# Designing a minibinder for an Azospirillum TNase-like protein

The surface our binder covers is a largely helical face of a TNase-like domain-containing protein from Azospirillum, where nonpolar side chains lie among charged ones. The binder, an 84-residue minibinder, starts with its first helix across this face and its third helix alongside. All structures and binding outcomes here are computed predictions, not experimental measurements.

Target sequence: MSRRMNLPSAALRGFHLIALAAMMMPLAGHATLAAEISVIAGDRIEVEGRDIHLWGVRAPEADALCYGNGQGEPCARVSHRLLEALIGKDEVICIVKDSGPDKPVSAQCSVDGADLGNLMITSGWATDDRAESAGFYELQEQAARTERVGMWKYR

Starting binder: FKSNPLFPQSILLKAAHFFVKEALREANLYPPKPENEEKIEEEIKRVYDELFKSKIPFRKGVAEAFDDKEEFLEFAKEKLEKEQ

Folding the sequences together gives this model.
């Protein structure tokens, strides 16, 4: 039994609450909540065409370089790959924190119960957006900086 | 705190895959040759064990398991050549 078997099954999704809905939605279509997820950047995903900003998370600046010694790769690209890797093919569950008619939805999102904002910042591949979060991830960012992980290795 | 409260093993494995792939990229060895996939999988398991033991899953990647990048490159080349 591997994580490659993350196809939804009736047994995995709170079967009692969906008994009536299950008759109208085949198990194969159960991924409607997270059926199409695209990672846009280390702090942004698109879920079924909706642009979602990871609340309190700021990806590295586009011009920051990683992998020093002249091989420079944009740190933003590495950050993007990490978020792709953390999500993989798994269901993403988001709780909206802020929204408005003229801005992307801002949400805290998780995979397998792990907060993606926490993972991105503790890995050193994003920073705490203090203006949005009021320092919610401050300790995680400080730990990443002190341990010199992720992009902090190159600064 | 990072393994707290029960960093899922699925997350640790994804992190191990990421760290090994990024180490290979930094060493200009990505993508790995198909004949070396088993060695890469073994390295991923080793990195997973280190992340699990440290309880700080992102603190040390594959490259940081070695004292410097040149030592990691020599390790990777040696493992790949032994499978020829």
């Amino acid at each position: 039994m591997s994580r490659r078997m993350n196809l939804p099954s009736a047994a995995l999704r709170g079967f009692h609450l969906i008994a009536l809905a299950a008759m109208m939605m085949p198990l194969a279509g159960h991924a409607t909540l997270a059926a199409e997820i695209s990672v846009i950047a280390g702090d942004r995903i698109e879920v079924e065409g909706r642009d979602i900003h990871l609340w309190g998370v700021r990806a590295p600046e586009a011009d920051a370089l990683c992998y020093g010694n002249g091989q420079g790769e944009p740190c933003a690209r590495v950050s993007h790959r990490l978020l792709e890797a953390l999500i993989g093919k798994d269901e993403v569950i988001c709780i909206v924190k802020d929204s408005g008619p003229d801005k992307p939805v801002s949400a805290q999102c998780s995979v397998d119960g792990a907060d993606l904002g926490n993972l991105m910042i503790t890995s050193g591949w994003a920073t705490d957006d203090r203006a949005e979060s009021a320092g919610f991830y401050e300790l995680q960012e400080q730990a990443a900086r002190t341990e010199r992980v992720g992009m902090w290795k190159y600064r | 705190f990072k393994s707290n409260p029960l960093f899922p093993q699925s997350i640790l494995l994804k992190a191990a895959h990421f760290f090994v792939k990024e180490a290979l990229r930094e060493a200009n060895l990505y993508p790995p040759k198909p004949e070396n996939e088993e060695k890469i999988e073994e390295e991923i398991k080793r990195v997973y064990d280190e992340l699990f033991k440290s309880k700080i899953p992102f603190r040390k990647g594959v490259a940081e398991a070695f004292d410097d990048k040149e030592e990691f490159l020599e390790f990777a080349k040696e493992k790949l050549e032994k499978e020829q």

Each round alters the running best, initially this starting binder, and is compared with it.

## Round 1: Ser10Lys

Q: Is the Ser10Lys variant predicted to bind the target worse?

A: No, about equally. In helix 1, Ser10 hydrogen-bonds to target Asp112. Lysine instead forms a salt bridge with target Asp90, and the pose shifts. One polar link apparently substitutes for another, and serine stays.

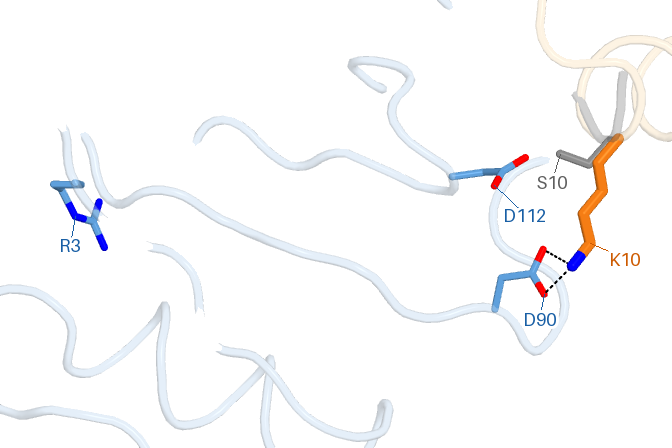
Ser10Lys near target Asp90 and Asp112, with the old side chain gray, the new one orange and target residues blue. Each close-up shows one of several predicted models, with close polar atoms joined by dashes; some don't hold up in repeat predictions, and the text doesn't count them.

## Round 2: Arg25Gln

Q: Where does the Arg25Gln variant land in predicted binding, relative to the running best?

A: Far below it. Arg25, in helix 1, lies against target Arg81 despite their shared positive charge. Glutamine would remove that repulsion, yet the variant cannot be placed reliably. Arginines can stack their flat ends, which may outweigh the repulsion.

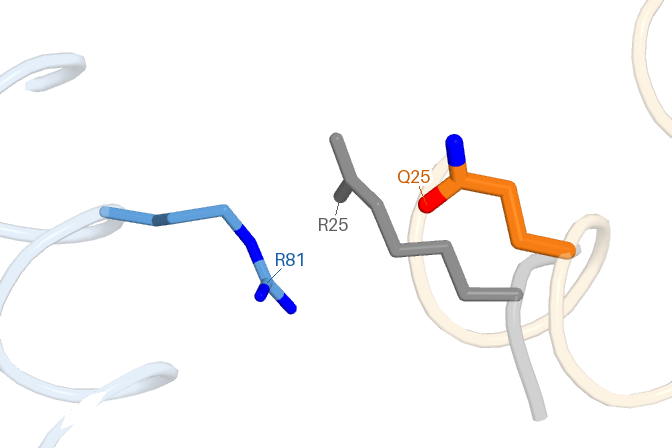
Arg25Gln beside target Arg81.

## Round 3: Ile11Leu

Q: Is the target expected to be bound less tightly after Ile11Leu?

A: Yes, less tightly. Ile11, in helix 1, rests on target Ala114 and Leu119; with leucine, the binder's position becomes uncertain. These side chains are equally large and similarly greasy, so shape probably matters here.

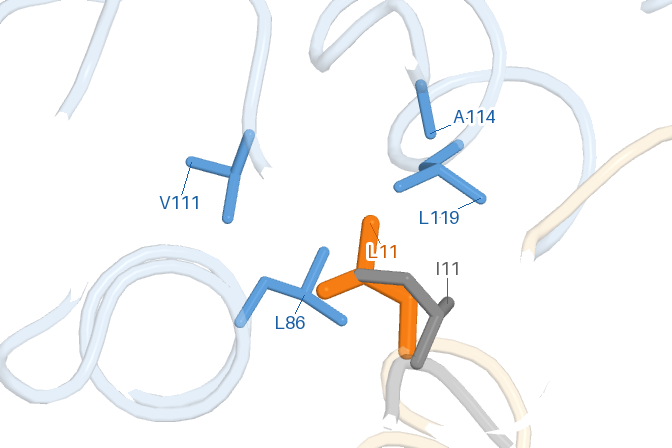
Ile11Leu with target Ala114 and Leu119.

## Round 4: Phe1Leu and Phe18His

Q: Is the variant with Phe1Leu and Phe18His predicted to bind worse?

A: Yes, worse, and no dependable pose emerges. Phe1, in the opening loop, has no lasting target contact, while Phe18 in helix 1 covers target Arg81, Leu82 and Ala85. The more polar histidine is the likelier cause, but the changes are not separated.

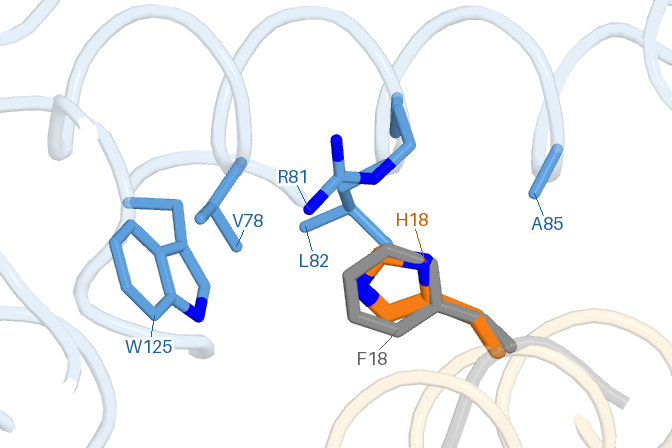
Phe18His with target Arg81, Leu82 and Ala85.

## Round 5: Asp67Glu

Q: Where does the prediction put Asp67Glu relative to the running best?

A: Above it. Neither acid at this binder loop position holds a steady contact with the target, so the contacts leave the gain unexplained. Glu67 joins the running best.

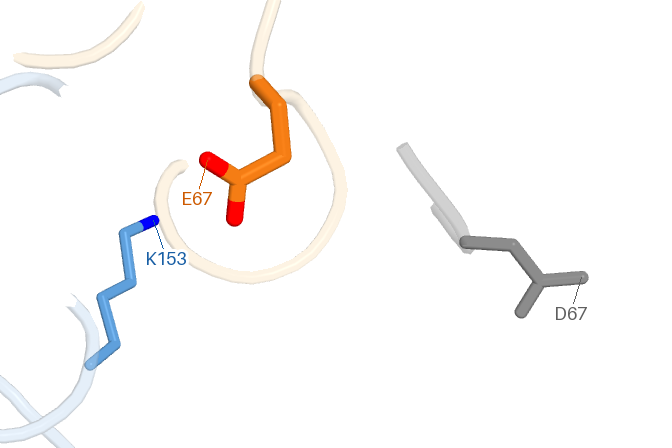
Asp67Glu and target Lys153, with the old binder laid onto the new pose.

## Round 6: Ile11Thr

Q: Will the target be bound less tightly, in the model, after Ile11Thr?

A: Yes, less tightly. Threonine keeps target Leu119 but loses Ala114, and binder Glu26 loses a backbone hydrogen bond to target Asn69. Threonine branches like isoleucine but is smaller and polar, so branching alone seems insufficient.

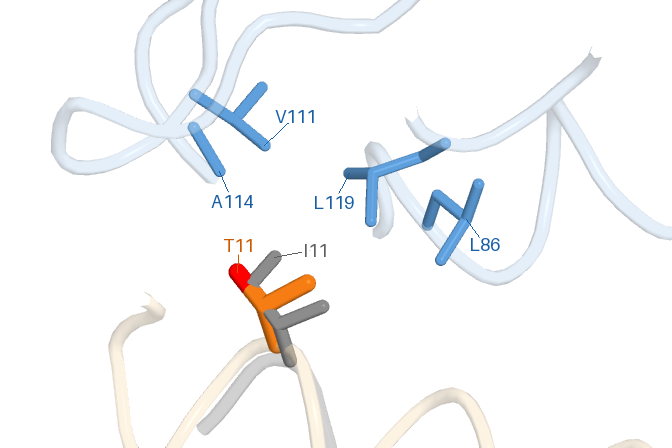
Ile11Thr with target Ala114 and Leu119.

## Round 7: Phe18Tyr

Q: Is the Phe18Tyr variant expected to bind worse?

A: Yes, far worse. Phenylalanine sits against target Arg81, Leu82 and Ala85, whereas tyrosine leaves the binding arrangement in doubt. Only a hydroxyl is added, suggesting that this spot lacks either room or a partner for a polar group.

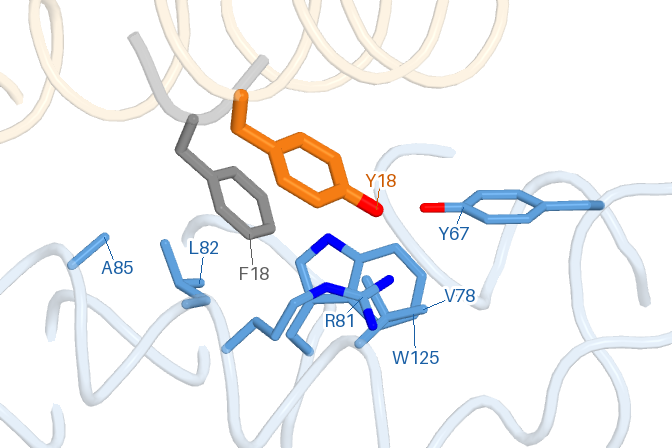
Phe18Tyr laid onto the earlier design's pose, near target Arg81, Leu82 and Ala85.

## Round 8: Ile11Glu

Q: Where is Ile11Glu predicted to land relative to the running best?

A: Far below it. Glutamate retains target Leu119 and trades Ala114 for Val111, but brings its charge close to target Asp90. Binder Phe18 gains target Val78, while Phe58 loses Ser123 and Glu26 loses Asn69. An acid on a greasy patch, next to another acid, is probably costly.

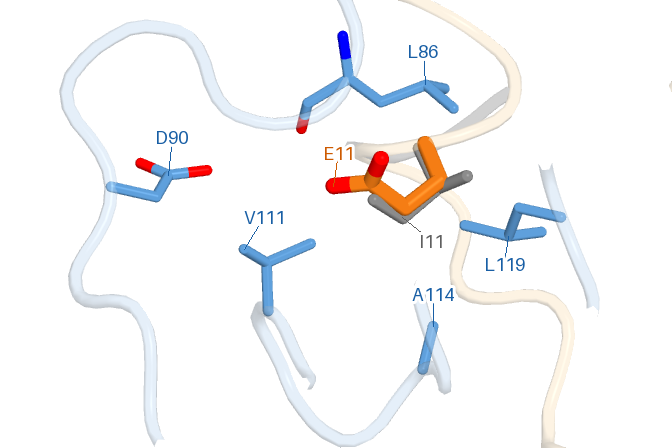
Ile11Glu with target Asp90, Val111 and Leu119.

## Round 9: Ser10Ala

Q: Is the target predicted to be bound less tightly after Ser10Ala?

A: Yes, less tightly. Alanine only grazes target Asp112, where serine makes a hydrogen bond, and binder Arg59 loses contact with target Glu147. Since lysine is tolerated, this position seems to need a polar link to a nearby aspartate.

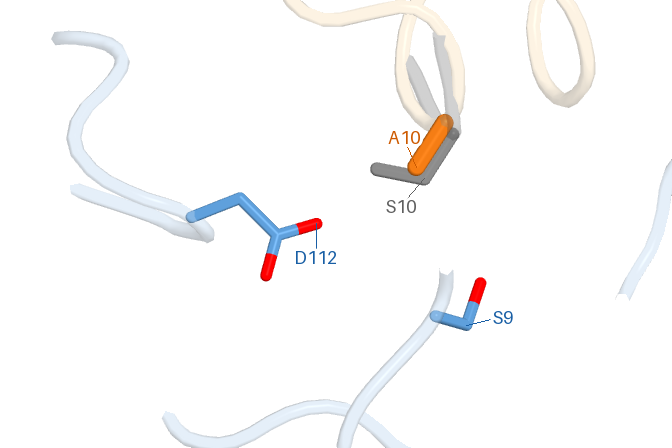
Ser10Ala beside target Asp112.

## Round 10: Glu26Gln

Q: Is the Glu26Gln variant going to bind worse, by prediction?

A: Yes, worse. Glu26, late in helix 1, leans on target Tyr67 and has a backbone hydrogen bond to target Asn69. Glutamine keeps only Tyr67, and the pose shifts. With size nearly unchanged, the missing negative charge is a plausible cause.

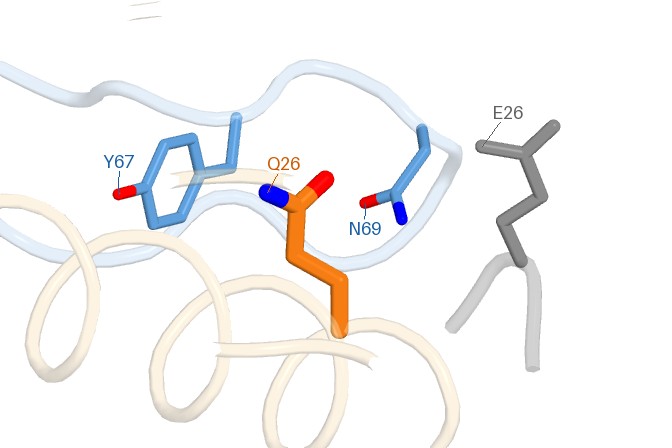
Glu26Gln near target Tyr67 and Asn69, with the old binder laid onto the new pose.

## Round 11: Phe7Leu and Phe52Ala

Q: Where does predicted binding land with Phe7Leu and Phe52Ala?

A: Above the running best. In the opening loop, Leu7 meets target Leu119 as phenylalanine does; position 52, in helix 2, has no consistent target contact either way. Elsewhere, binder Phe18 gains target Val78, and Glu26 hydrogen-bonds to target Tyr154. These additions may explain the gain, though neither change can be credited alone. Both are carried forward.

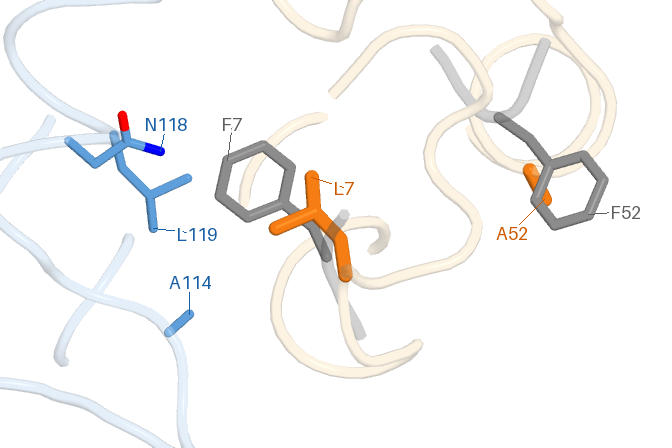
Phe7Leu and Phe52Ala, with target Ala114, Asn118 and Leu119.

## Round 12: Arg25Gln

Q: In this updated binder, is the target expected to be bound less tightly after Arg25Gln?

A: Yes, much less tightly. Glutamine lets go of target Arg81. Binder Phe18 and Glu22 lose target Val78, and Glu22 also loses its hydrogen bond to target Tyr67. New contacts from Ile11 to target Val111 and Glu26 to target Gly68 do not compensate. Arg25 appears to help seat this stretch of helix.

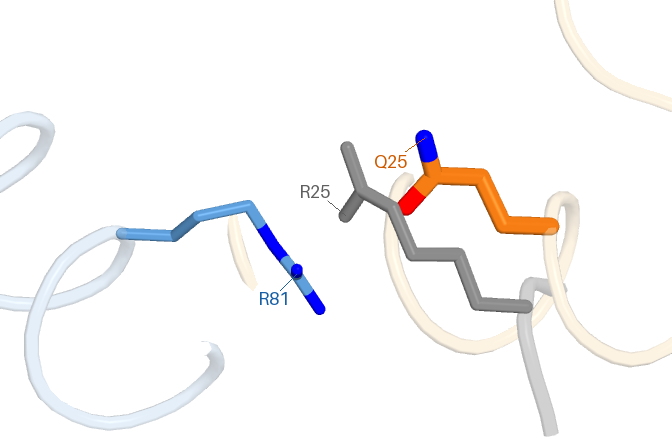
Arg25Gln with target Arg81.

## Round 13: Ile11Asn

Q: Is the Ile11Asn variant predicted to bind worse?

A: Yes, far worse. Isoleucine's contacts with target Ala114 and Leu119 give way to an unresolved placement. A polar amide presumably suits this patch poorly. Together, the substitutions here suggest that both greasiness and isoleucine's shape count.

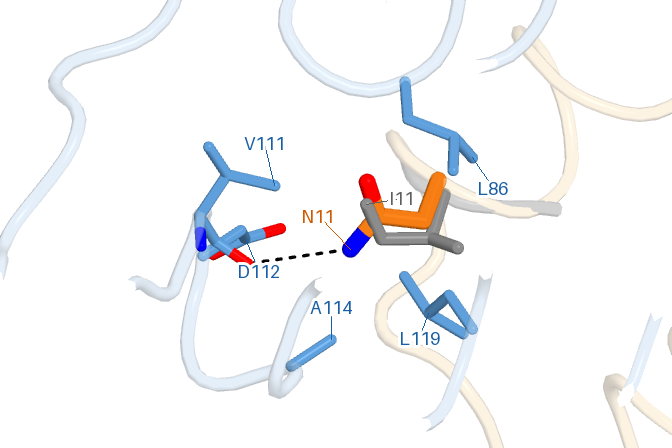
Ile11Asn with target Ala114 and Leu119.

## Round 14: Phe18Lys and Phe58Tyr

Q: Where does the model put the variant with Phe18Lys and Phe58Tyr?

A: Far below the running best, with no trustworthy pose. Phe18 covers target Val78, Arg81, Leu82 and Ala85, while Phe58, in helix 3, touches target Ser123. Lysine would put positive charge on a mostly nonpolar surface beside Arg81, but the tyrosine may contribute too.

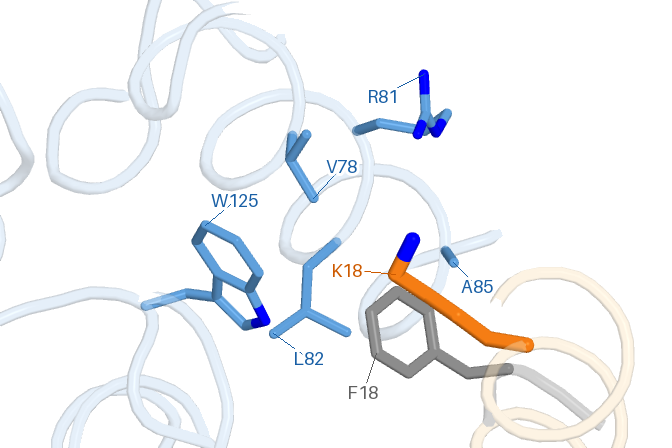
Phe18Lys with target Val78, Arg81, Leu82 and Ala85.

## Round 15: Glu26Lys

Q: Will the target be bound less tightly after Glu26Lys, as modelled?

A: Yes, less tightly. Lysine gives up glutamate's contacts with target Tyr67, Asn69 and Tyr154. Binder Val62 gains target Leu82 and Ser123, but Glu22 loses Val78 and Phe58 loses Ser123. As with glutamine, losing the acid may be the problem, particularly with target Lys153 nearby.

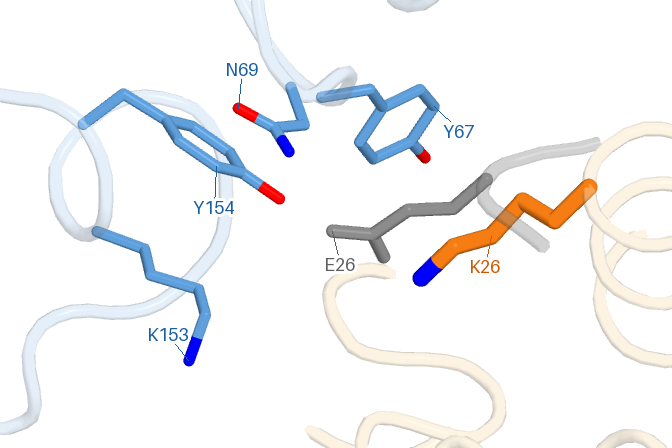
Glu26Lys with target Tyr67, Asn69, Lys153 and Tyr154.

## Round 16: Leu7Val and Glu26Ser

Q: Is the variant with Leu7Val and Glu26Ser expected to bind worse?

A: Yes, worse. Valine hardly reaches target Leu119, while serine only brushes target Tyr67 and lacks the hydrogen bonds to Asn69 and Tyr154. Binder Phe66 gains a backbone hydrogen bond to target Lys153, but Phe18 and Glu22 lose Val78. Both new side chains are shorter, and either could be responsible.

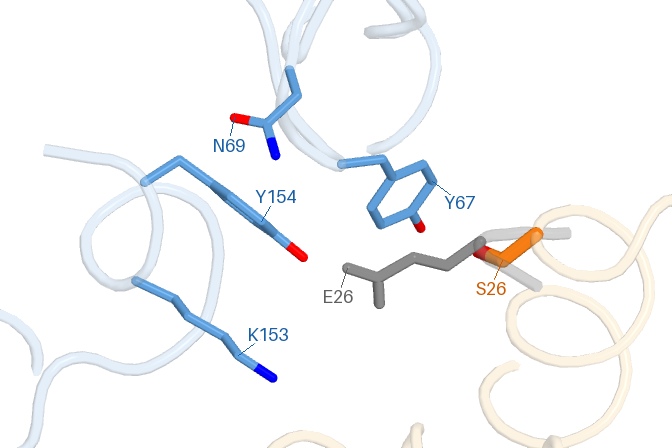
Glu26Ser with target Tyr67, Asn69 and Tyr154.

## Round 17: Lys55Ser

Q: Where does Lys55Ser land in predicted binding, relative to the running best?

A: Far above it. Lys55, in the loop before helix 3, has no stable target contact. Serine hydrogen-bonds to target Glu147 through both side chain and backbone. Binder Pro8 gains target Ala114 and Ile11 gains Leu86 and Val111, though Arg59 loses Thr122. Lysine might seem the natural partner for an acid, but a short hydroxyl probably lets the loop settle closer. Ser55 is carried forward.

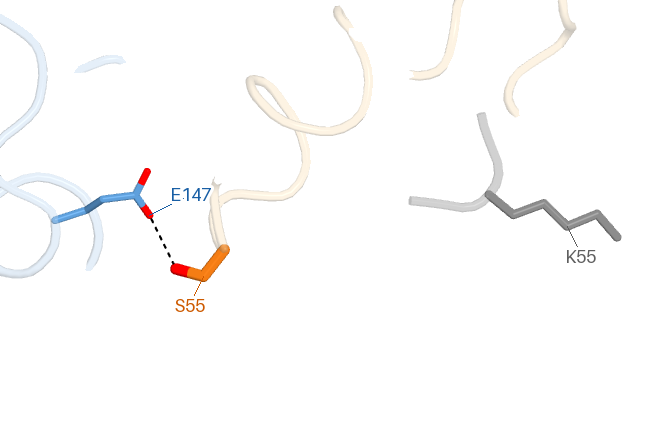
Lys55Ser and target Glu147, with the old binder laid onto the new pose.

## Round 18: Ile56Leu

Q: Is the target predicted to be bound less tightly after Ile56Leu?

A: No, about equally tightly. In the same loop, leucine keeps isoleucine's contacts with target Ala143, Glu147 and Val149 but loses Thr122, while binder Ile11 gains target Leu119. This site seems less particular about shape than position 11. Isoleucine stays.

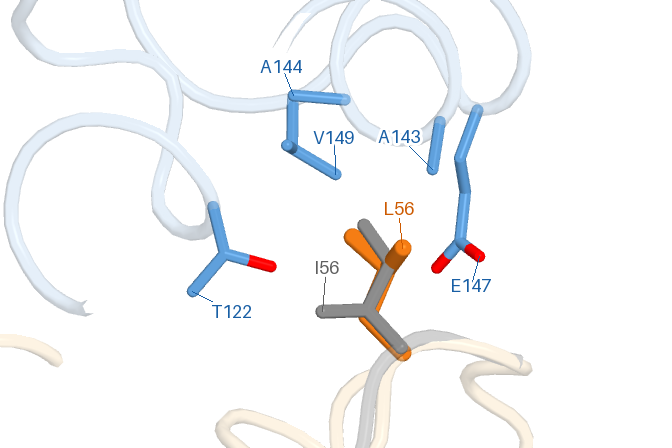
Ile56Leu with target Thr122, Ala143, Glu147 and Val149.

## Round 19: Phe58Ile

Q: Is the Phe58Ile variant predicted to bind worse?

A: Yes, far worse. Phenylalanine spans target Leu119, Thr122 and Ser123; isoleucine reaches only Leu119. Binder Leu7 and Ile11 gain Leu119, but Pro8 loses target Ala114, Ile11 loses Leu86 and Phe18 loses Trp125. Binder Glu22 also nears the like-charged target Glu73. The broad ring probably supports the seating of the whole interface.

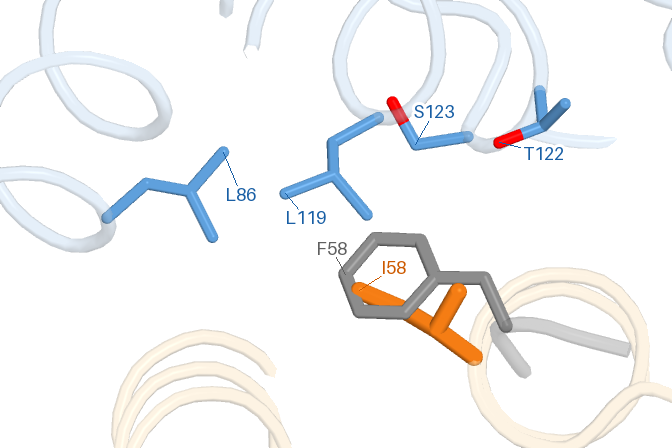
Phe58Ile with target Leu119, Thr122 and Ser123.

## What this target wants

The best design overall comes from round 17 and carries Phe7Leu, Phe52Ala, Lys55Ser and Asp67Glu. It is predicted to bind far better than the start, with a confidently modelled interface.

Final binder: FKSNPLLPQSILLKAAHFFVKEALREANLYPPKPENEEKIEEEIKRVYDELAKSSIPFRKGVAEAFEDKEEFLEFAKEKLEKEQ

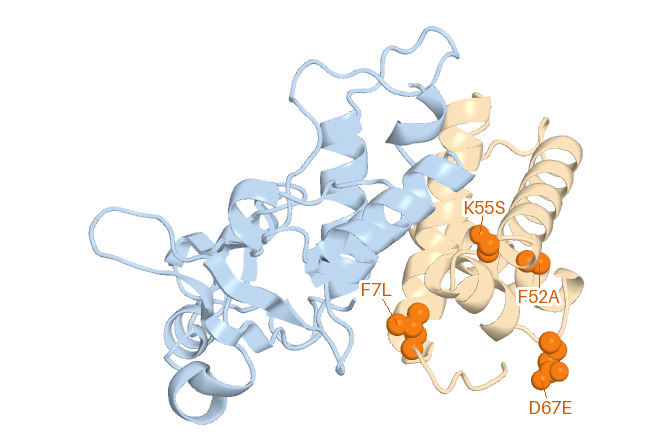
The final complex, with the target pale blue, the binder pale orange and side chains that differ from the start as orange spheres.

The predictions favor a nonpolar core: binder Ile11 against target Leu86 and Val111, Phe18 among target Val78, Arg81, Leu82, Ala85 and Trp125, and Phe58 across target Leu119, Thr122 and Ser123. Position 56 accepts isoleucine or leucine beside target Ala143 and Val149.

Around that core, they favor a polar partner for a target aspartate at binder position 10, arginine at 25 against target Arg81, glutamate at 26 for target Lys153 and Tyr154, and serine at 55 for target Glu147. Binder Lys14, Glu22 and Arg59 form salt bridges with target Asp90, Arg81 and Glu147 respectively, though none is varied here.

The predictions argue against polar groups at binder positions 11 and 18, even leucine at 11, alanine at 10, losing the acid at 26, trading the ring at 58 for isoleucine, and replacing Arg25 merely because it faces a like charge.